The target was a DUF6318 domain-containing protein from Micrococcaceae, possibly a single domain of it: MADETPTATAAATPTSTPSAVYKPADASGPAQNVPVPVLPEVAKTETKEGAEAFTKYWFSVLSYAYETGDTDALSKLSKPGCAFCQGLVADIEAAWAEGKWVSGGQIEIPVATATPSTDGSTQVVLQVLQKELVIRNQDGSPYQEKTAATNSGSVAMLNFADSGWVVNDLGLIR

The starting binder was a nanobody: QVQLVESGGGLVQAGGSLRLSCAASGSSIKYYTIGWYRQAPGKQRELVAAISSDGSTDYADSVKGRFTLSRDNAKNTVYLQMNSLKPEDTAVYYCNVERFLGYWGQGTQVTVSS

Structure prediction before any mutation:
């Protein structure tokens, strides 16, 4: 009768890997395992539909930046000369400084309408629905008065570059 | 990047005047709608005045005729001239570009004594 050899170490069969589970931000902490927005295939085309899809994608990247504090993609999809875009980046970076985070602020774009021109620029007029958000201190308390939910009009000015669509200007319709 | 800094607040007697400045650094402000907001203790923040990129202005009813908003693009600055001040104008005043996040700086205190 042979005794069982002690269990080998090192190359042991992996146990189940915990699934990364998305958890939205709340008063107890920032969001976890936030899905990275994916650029739709149509948004890669120099068309009206591509411009509209890209603009919706850009706002999903904005929402991702709220939720994670990661502004890299938002910055790369925006021209340095887009002062509105740069201001948003700076706002998000300030909101995430010193252990703060953003909760809420989910964005939906029910309507986006592109008007392309022959010079390569494209205007996109859109409706932006943003849910209420709270910037939270490290202890979870509100840093400032909540930002109320909004339903606003916006205009994005796009260019189609070698790297794809980019936002060169952005503003609110009043 | 655009960073806005408010200044010009202070203590003033009723009927007096103050001029608030909103100085921008980084990008030019000429393409933005810039708003002045105020928050009195225990109250919600309210829009006081806004100047859009084309120079048009809007004012809250409570300040019309007393407050004047102007933009100096060469100095990258927006000014709020506040005349005929009332104790009810006592608040922290903020300038901000209307943007989706709604992040607020520290503001500048205006105190109007009776």
């Amino acid at each position: 009768m042979a005794d069982e050899t002690p269990t080998a170490t090192a190359a042991a069969t992996p146990t189940s890997t915990p699934s990364a589970v998305y958890k939205p931000a709340d008063a107890s902490g920032p969001a976890q395992n936030v899905p990275v927005p994916v650029l739709p295939e149509v948004a890669k085309t120099e068309t009206k539909e591509g411009a509209e899809a890209f603009t919706k994608y850009w706002f999903s990247v904005l929402s991702y930046a709220y939720e994670t504090g990661d502004t890299d993609a938002l910055s790369k999809l925006s021209k340095p000369g887009c002062a509105f875009c740069q201001g948003l980046v700076a706002d998000i970076e300030a909101a995430w400084a010193e252990g703060k985070w953003v909760s809420g602020g989910q964005i939906e774009i029910p309507v986006a309408t592109a008007t392309p021109s022959t010079d390569g620029s494209t205007q996109v007029v859109l409706q932006v629905l943003q849910k209420e958000l709270v910037i939270r201190n490290q202890d979870g308390s509100p840093y400032q008065e909540k930002t109320a939910a909004t339903n606003s009009g916006s205009v994005a000015m796009l260019n189609f570059a070698d790297s794809g669509w980019v936002v060169n200007d952005l503003g609110l319709i009043r | 990047q655009v960073q806005l800094v408010e200044s010009g607040g202070g203590l003033v007697q009723a009927g007096g005047s103050l001029r608030l400045s909103c100085a921008a650094s980084g990008s030019s402000i000429k393409y933005y709608t810039i708003g002045w907001y105020r928050q009195a203790p225990g109250k919600q923040r309210e829009l006081v005045a806004a100047i859009s990129s084309d120079g048009s202005t809007d004012y809250a009813d409570s300040v019309k005729g007393r407050f004047t908003l102007s933009r100096d693009n060469a100095k990258n600055t927006v000014y709020l001239q506040m005349n005929s001040l009332k104790p009810e104008d006592t608040a922290v005043y903020y300038c901000n570009v209307e943007r989706f996040l709604g992040y607020w700086g520290q503001g500048t205190q205006v105190t109007v004594s009776s």

Let us begin with the site, numbering residues sequentially along each chain rather than by an antibody scheme. On the target, helices supplied F59, L62, Y66 and the stretch from A83 to I92, strands added V128, Q130, L133, S154 and L172, and loops brought Y143, Q144, T147 and R174. The nanobody met this surface mainly through CDR3, with some help from CDR1.

Every structure and every effect on binding here came from a prediction model, so treat them as plausible guesses, not measurements. Each variant was built on, and compared with, the best design so far, which we will call the template.

## Variant 1: position 99

With R99→G in place, the target was predicted to be engaged less well than by the template. This CDR3 arginine had lain along the target's F84, G87 and L88 and formed a salt bridge with D91. Glycine offers neither packing nor charge, and it loosens the backbone, any of which might have mattered. The variant could not be placed reliably, and the template stayed.

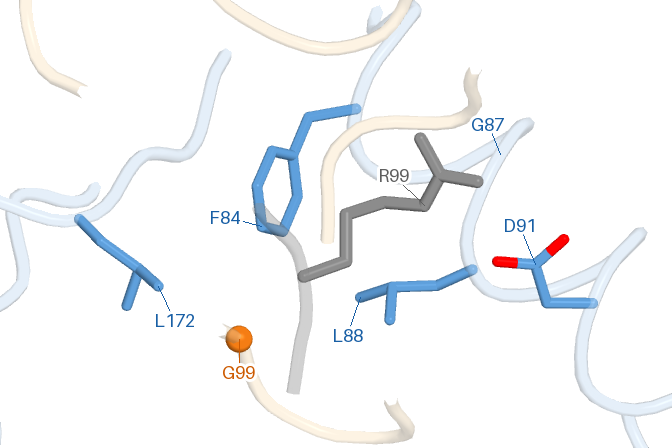
R99→G beside the target's F84, G87, L88 and D91, with the old side chain in gray, the new in orange and target residues in blue. These views use one predicted model apiece and draw its polar contacts as dashes; the text follows the consensus of the predictions, so the two can differ.

## Variant 2: position 103

The predicted effect of Y103→S was unfavorable for binding. Near the end of CDR3, the tyrosine had covered the target's D91, A94, A95 and I135 and hydrogen-bonded to Y143. Serine keeps a hydroxyl but has neither the ring nor the reach, so it probably left that patch uncovered. Its pose was uncertain, and the tyrosine was kept.

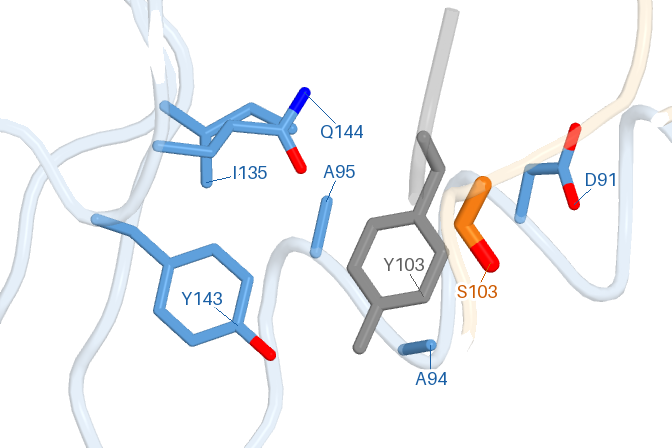
Y103→S, laid onto the template's pose, near the target's D91, A94, A95, I135 and Y143.

## Variant 3: position 28

Incorporating S28→P was not expected to alter affinity. This CDR1 serine had only grazed the target's A83, and the proline made no consistent contact at all. There was apparently little to lose or gain at this edge of the interface, and the change was not adopted.

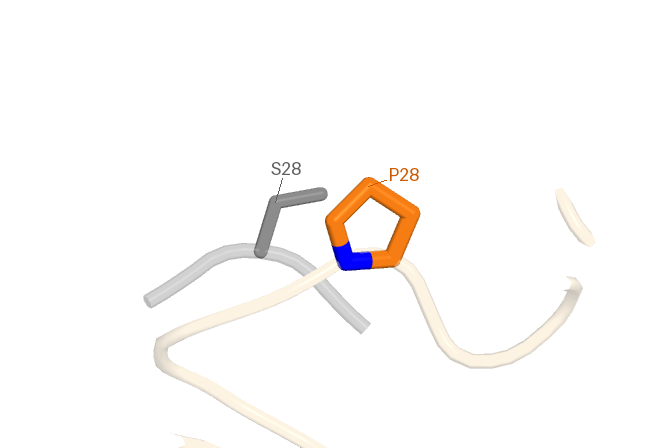
S28→P, with no target residue near enough to be drawn.

## Variant 4: position 99

For the R99→I variant, the interface was computed to bind worse. Isoleucine might seem a good partner for the target's F84 and L88, but it cannot pair with D91 as arginine had. No trustworthy pose emerged, so we can say only that a hydrophobic side chain was not enough here. The template was unchanged.

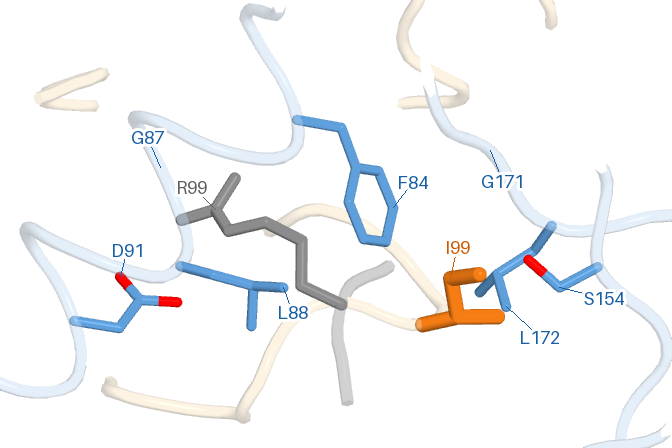
R99→I, superposed on the template's pose, with the target's F84, G87, L88 and D91.

## Variant 5: positions 28, 100 and 102

With S28→P/F100→R/G102→K in place, the modelled binder engaged the target worse than the template did. In CDR3, F100 had occupied a hydrophobic pocket lined by the target's F59, F84, L88, V128 and L172, while the backbone of G102 had hydrogen-bonded to Q144.

Burying a charge in that pocket would be costly, which makes the arginine a natural suspect, and the proline alone had been neutral. But the pose was unreliable and the lysine arrived too, so we cannot assign the blame. All three changes were dropped.

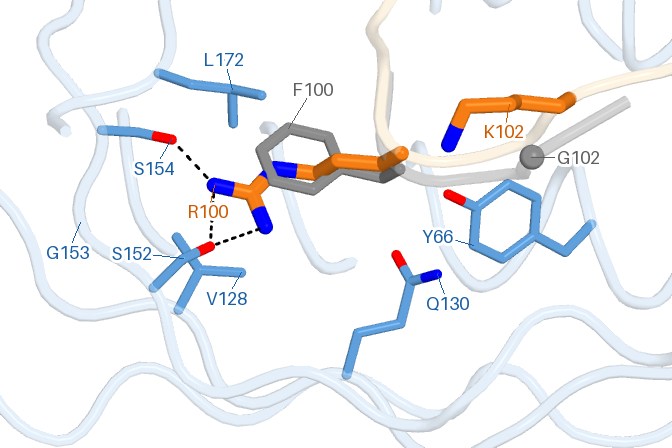
F100→R/G102→K near the target's Y66, V128, Q130, S154 and L172.

## Variant 6: position 100

The computed effect of F100→V was strongly unfavorable for binding. Valine is hydrophobic, like phenylalanine, but it is short and branches close to the backbone. It probably could not reach across the pocket toward the target's F59, V128 and L172, although without a dependable pose that remains an inference. Phenylalanine stayed.

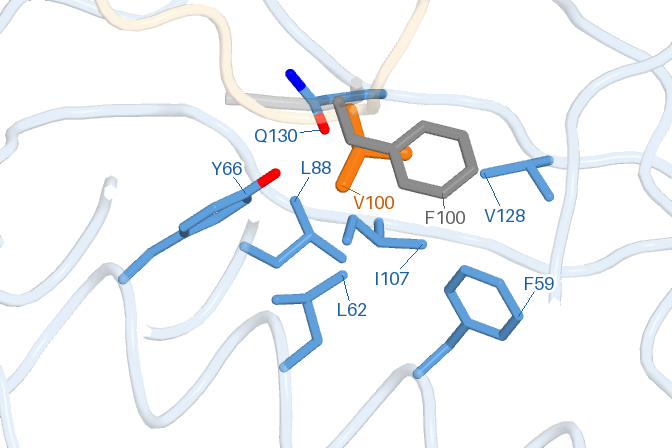
F100→V among the target's F59, L62, Y66, L88 and V128.

## Variant 7: position 99

Incorporating R99→Y was predicted to reduce affinity sharply. Tyrosine gave up the salt bridge to the target's D91 and brought a broad, rigid ring to the place where a flexible chain had lain against the helix at G87. Crowding was one possibility, but the model settled on no convincing arrangement that could show it. The change was discarded.

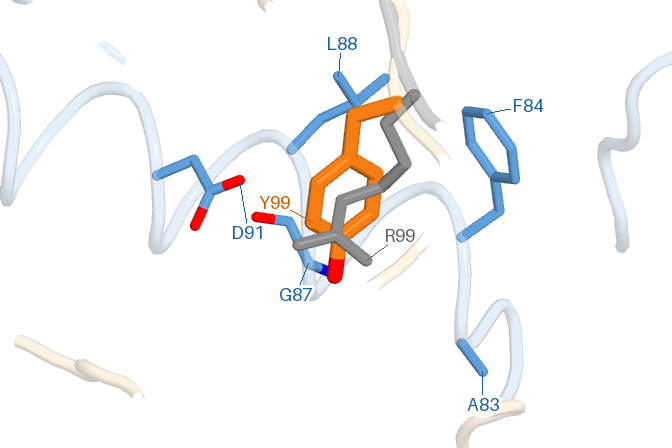
R99→Y alongside the target's A83, F84, G87, L88 and D91.

## Variant 8: position 102

For the G102→H variant, the modelled interface bound about the same. The hydrogen bond to the target's Q144 came from the backbone, so histidine could make it just as glycine had. Elsewhere, the binder's V2 picked up the target's A83 and the binder's Y32 reached D169, while the binder's L101 lost its backbone bond to T147. These shifts seemed to cancel, and glycine was retained.

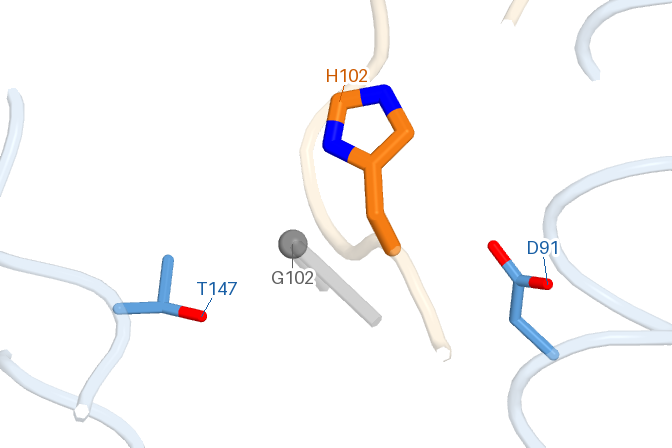
G102→H with the target's D91 and T147.

## Variant 9: position 100

With F100→L in place, the target was predicted to be engaged about as well as by the template. Leucine still reached the target's F59, V128 and L172 and kept the backbone hydrogen bond to Q130, though it let go of F84 and L88. Compare that with valine, only one carbon smaller. The pocket appeared to need reach more than it needed an aromatic ring. With no gain, the template stood.

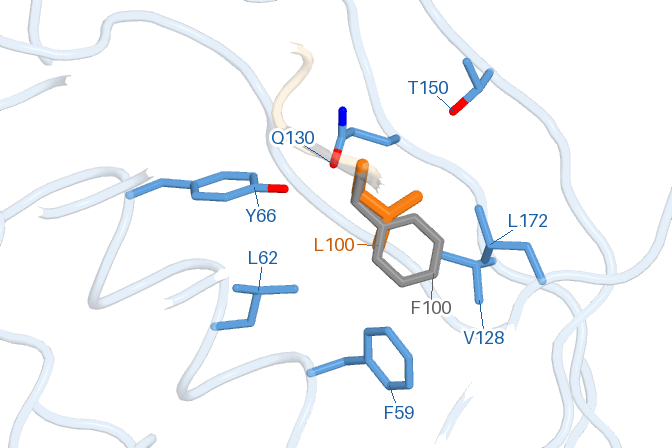
F100→L facing the target's F59, V128, Q130 and L172.

## Variant 10: position 32

The expected effect of Y32→R was neutral for binding. This CDR1 tyrosine had rested on the target's A83 and F84 and hydrogen-bonded to their backbone. Arginine gave up those contacts for a salt bridge with D169. It looked like an even trade, and it was not carried forward.

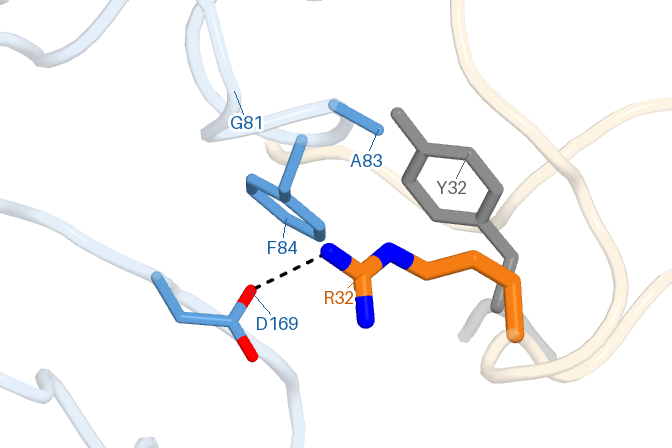
Y32→R near the target's A83, F84 and D169.

## Variant 11: positions 32, 99 and 100

Incorporating Y32→H/R99→T/F100→Y was predicted to boost affinity, and this became the template. Y100 kept the pocket contacts of phenylalanine and the backbone bond to the target's Q130, added L62, and made a hydrogen bond to S154. A polar partner like that can offset the cost of burying a hydroxyl.

T99 only brushed the target's F84, L88, D91 and L172, so the salt bridge was gone. But H32 now sat against G87 and hydrogen-bonded to D91, perhaps making up for a loss that the earlier changes at 99 had left uncompensated. The binder's Q1 also gained contact with the target's Y143 as the binder's Y103 lost it. Since the three changes came together, none can claim the credit alone.

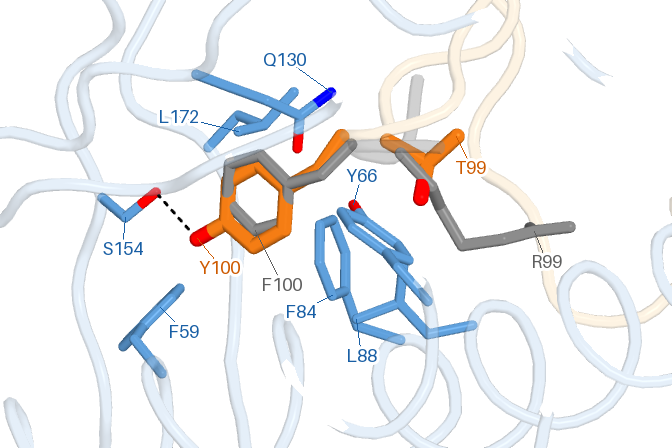
R99→T/F100→Y with the target's F59, F84, L88, Q130, S154 and L172.

## Variant 12: position 100

For the Y100→P variant, the interface was computed to bind far worse. Proline retained the backbone bond to the target's Q130 and still touched F84 and L88, but it lost F59, L62, V128, L172 and the bond to S154. This was nearly the mirror image of leucine, suggesting that filling the pocket toward F59, V128 and L172 counted for more than touching F84 and L88. Tyrosine stayed.

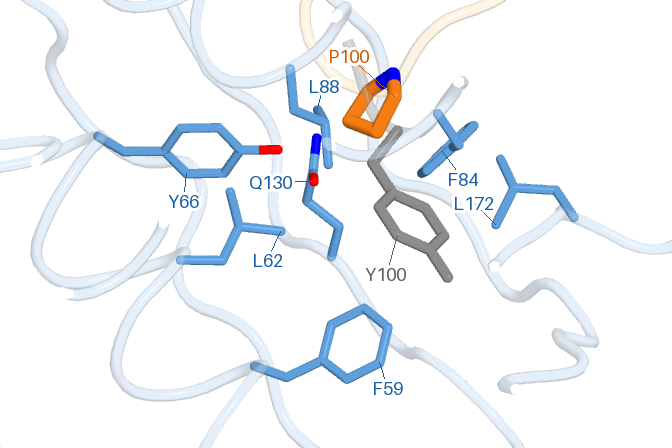
Y100→P with the target's F59, L62, F84, L88, Q130 and L172.

## Variant 13: position 101

With L101→F in place, the target was predicted to be engaged better than by the template. This CDR3 leucine had nestled against the target's Y66, D91, I92 and L133. Phenylalanine held all of those, extended to A95, and restored the backbone hydrogen bond to T147. The larger ring presumably filled this mostly hydrophobic hollow more completely, and the variant became the template.

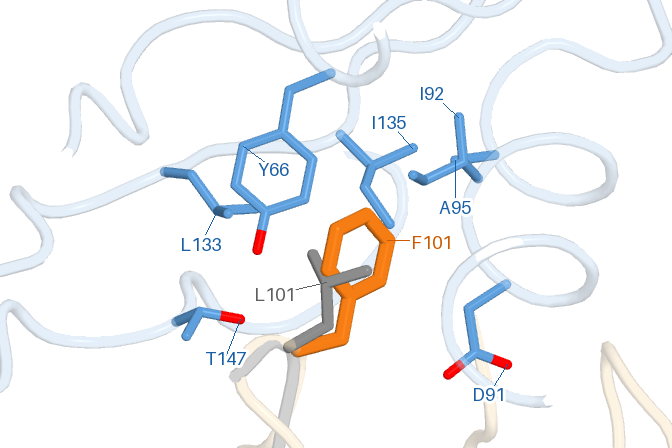
L101→F against the target's Y66, D91, I92, A95, L133 and T147.

## Variant 14: positions 31, 99 and 101

The predicted effect of Y31→S/T99→R/F101→I was unfavorable for binding. In CDR1, Y31 had leaned on the target's Q86 and G87, whereas serine merely skimmed D169. I101 kept most of the phenylalanine's neighbors and gained a backbone bond to Y66, but no longer reached A95. R99 recovered its packing and its salt bridge with D91.

The whole pose also shifted, and the binder's Q1 and Q3 lost their hold on the target's Q144. Removing two aromatic rings may have outweighed the recovered salt bridge, but we cannot separate the effects. The template was kept.

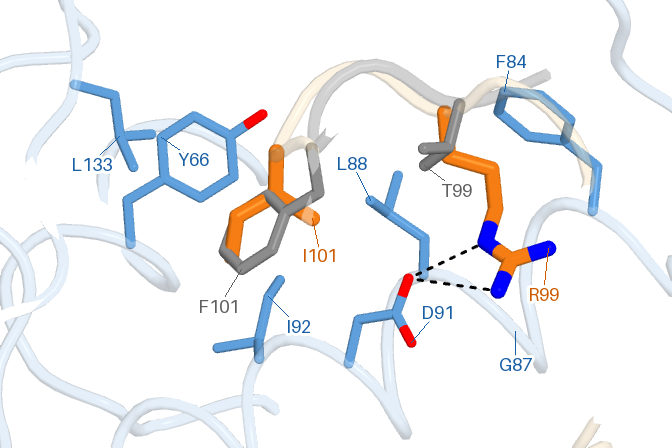
T99→R/F101→I near the target's Y66, F84, L88, D91, I92 and L133.

## Variant 15: position 32

Incorporating H32→Y was expected to raise affinity, and the change was kept. Like histidine, tyrosine lay against the target's G87 and hydrogen-bonded to D91, but it also met F84 and bonded to the backbone of G87 and L88. The binder's Y31 gained A90, and its Q1 and V2 made backbone bonds to the target's Y143 and Q144.

Notice that this restored the starting residue with different contacts, since the original Y32 had bonded to A83 and F84. The smaller T99 may have left it room to approach D91. The histidine, then, was not needed in this setting.

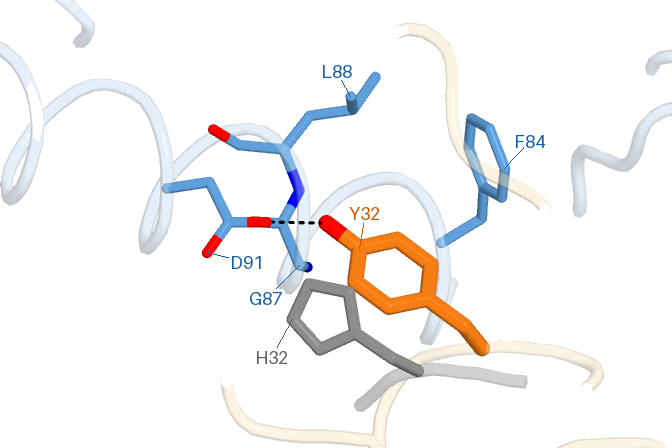
H32→Y beside the target's F84, G87, L88 and D91.

## What the target wanted

The best design overall was variant 15: QVQLVESGGGLVQAGGSLRLSCAASGSSIKYYTIGWYRQAPGKQRELVAAISSDGSTDYADSVKGRFTLSRDNAKNTVYLQMNSLKPEDTAVYYCNVETYFGYWGQGTQVTVSS

It differed from the start only by R99→T/F100→Y/L101→F, yet it was predicted to bind far better, with a confidently modelled interface.

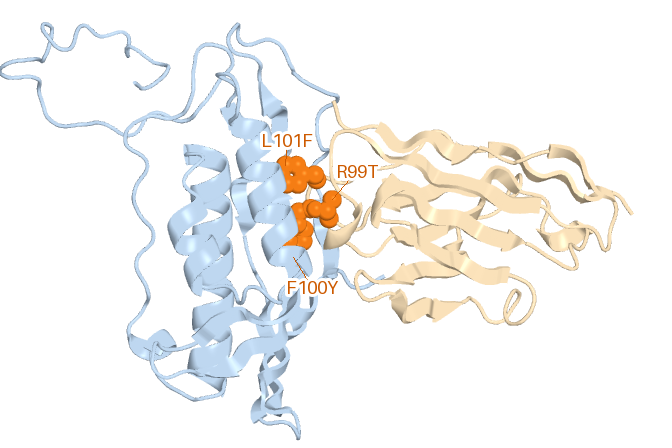
The final complex, with the target in pale blue, the binder in pale orange and the side chains that differ from the start as orange spheres.

The predictions favored an interface built on binder positions 100 and 101. Position 100 wanted a large, mostly hydrophobic side chain reaching the target's F59, V128 and L172, and in the best design a tyrosine also found S154. Position 101 preferred phenylalanine to leucine against the target's Y66, I92 and L133.

Around that core, the predictions favored a polar partner for the target's D91, first the binder's R99 and later Y32 alongside a small T99. The binder's Y31 lay along the same helix, and E98 paired with the target's R174, though neither was tested alone. Positions 28 and 102 tolerated the single changes tried without benefiting.

What the predictions argued against was valine, proline and probably a charge at 100, serine in place of Y103, and giving up R99 with nothing else stepping in to meet the target's D91.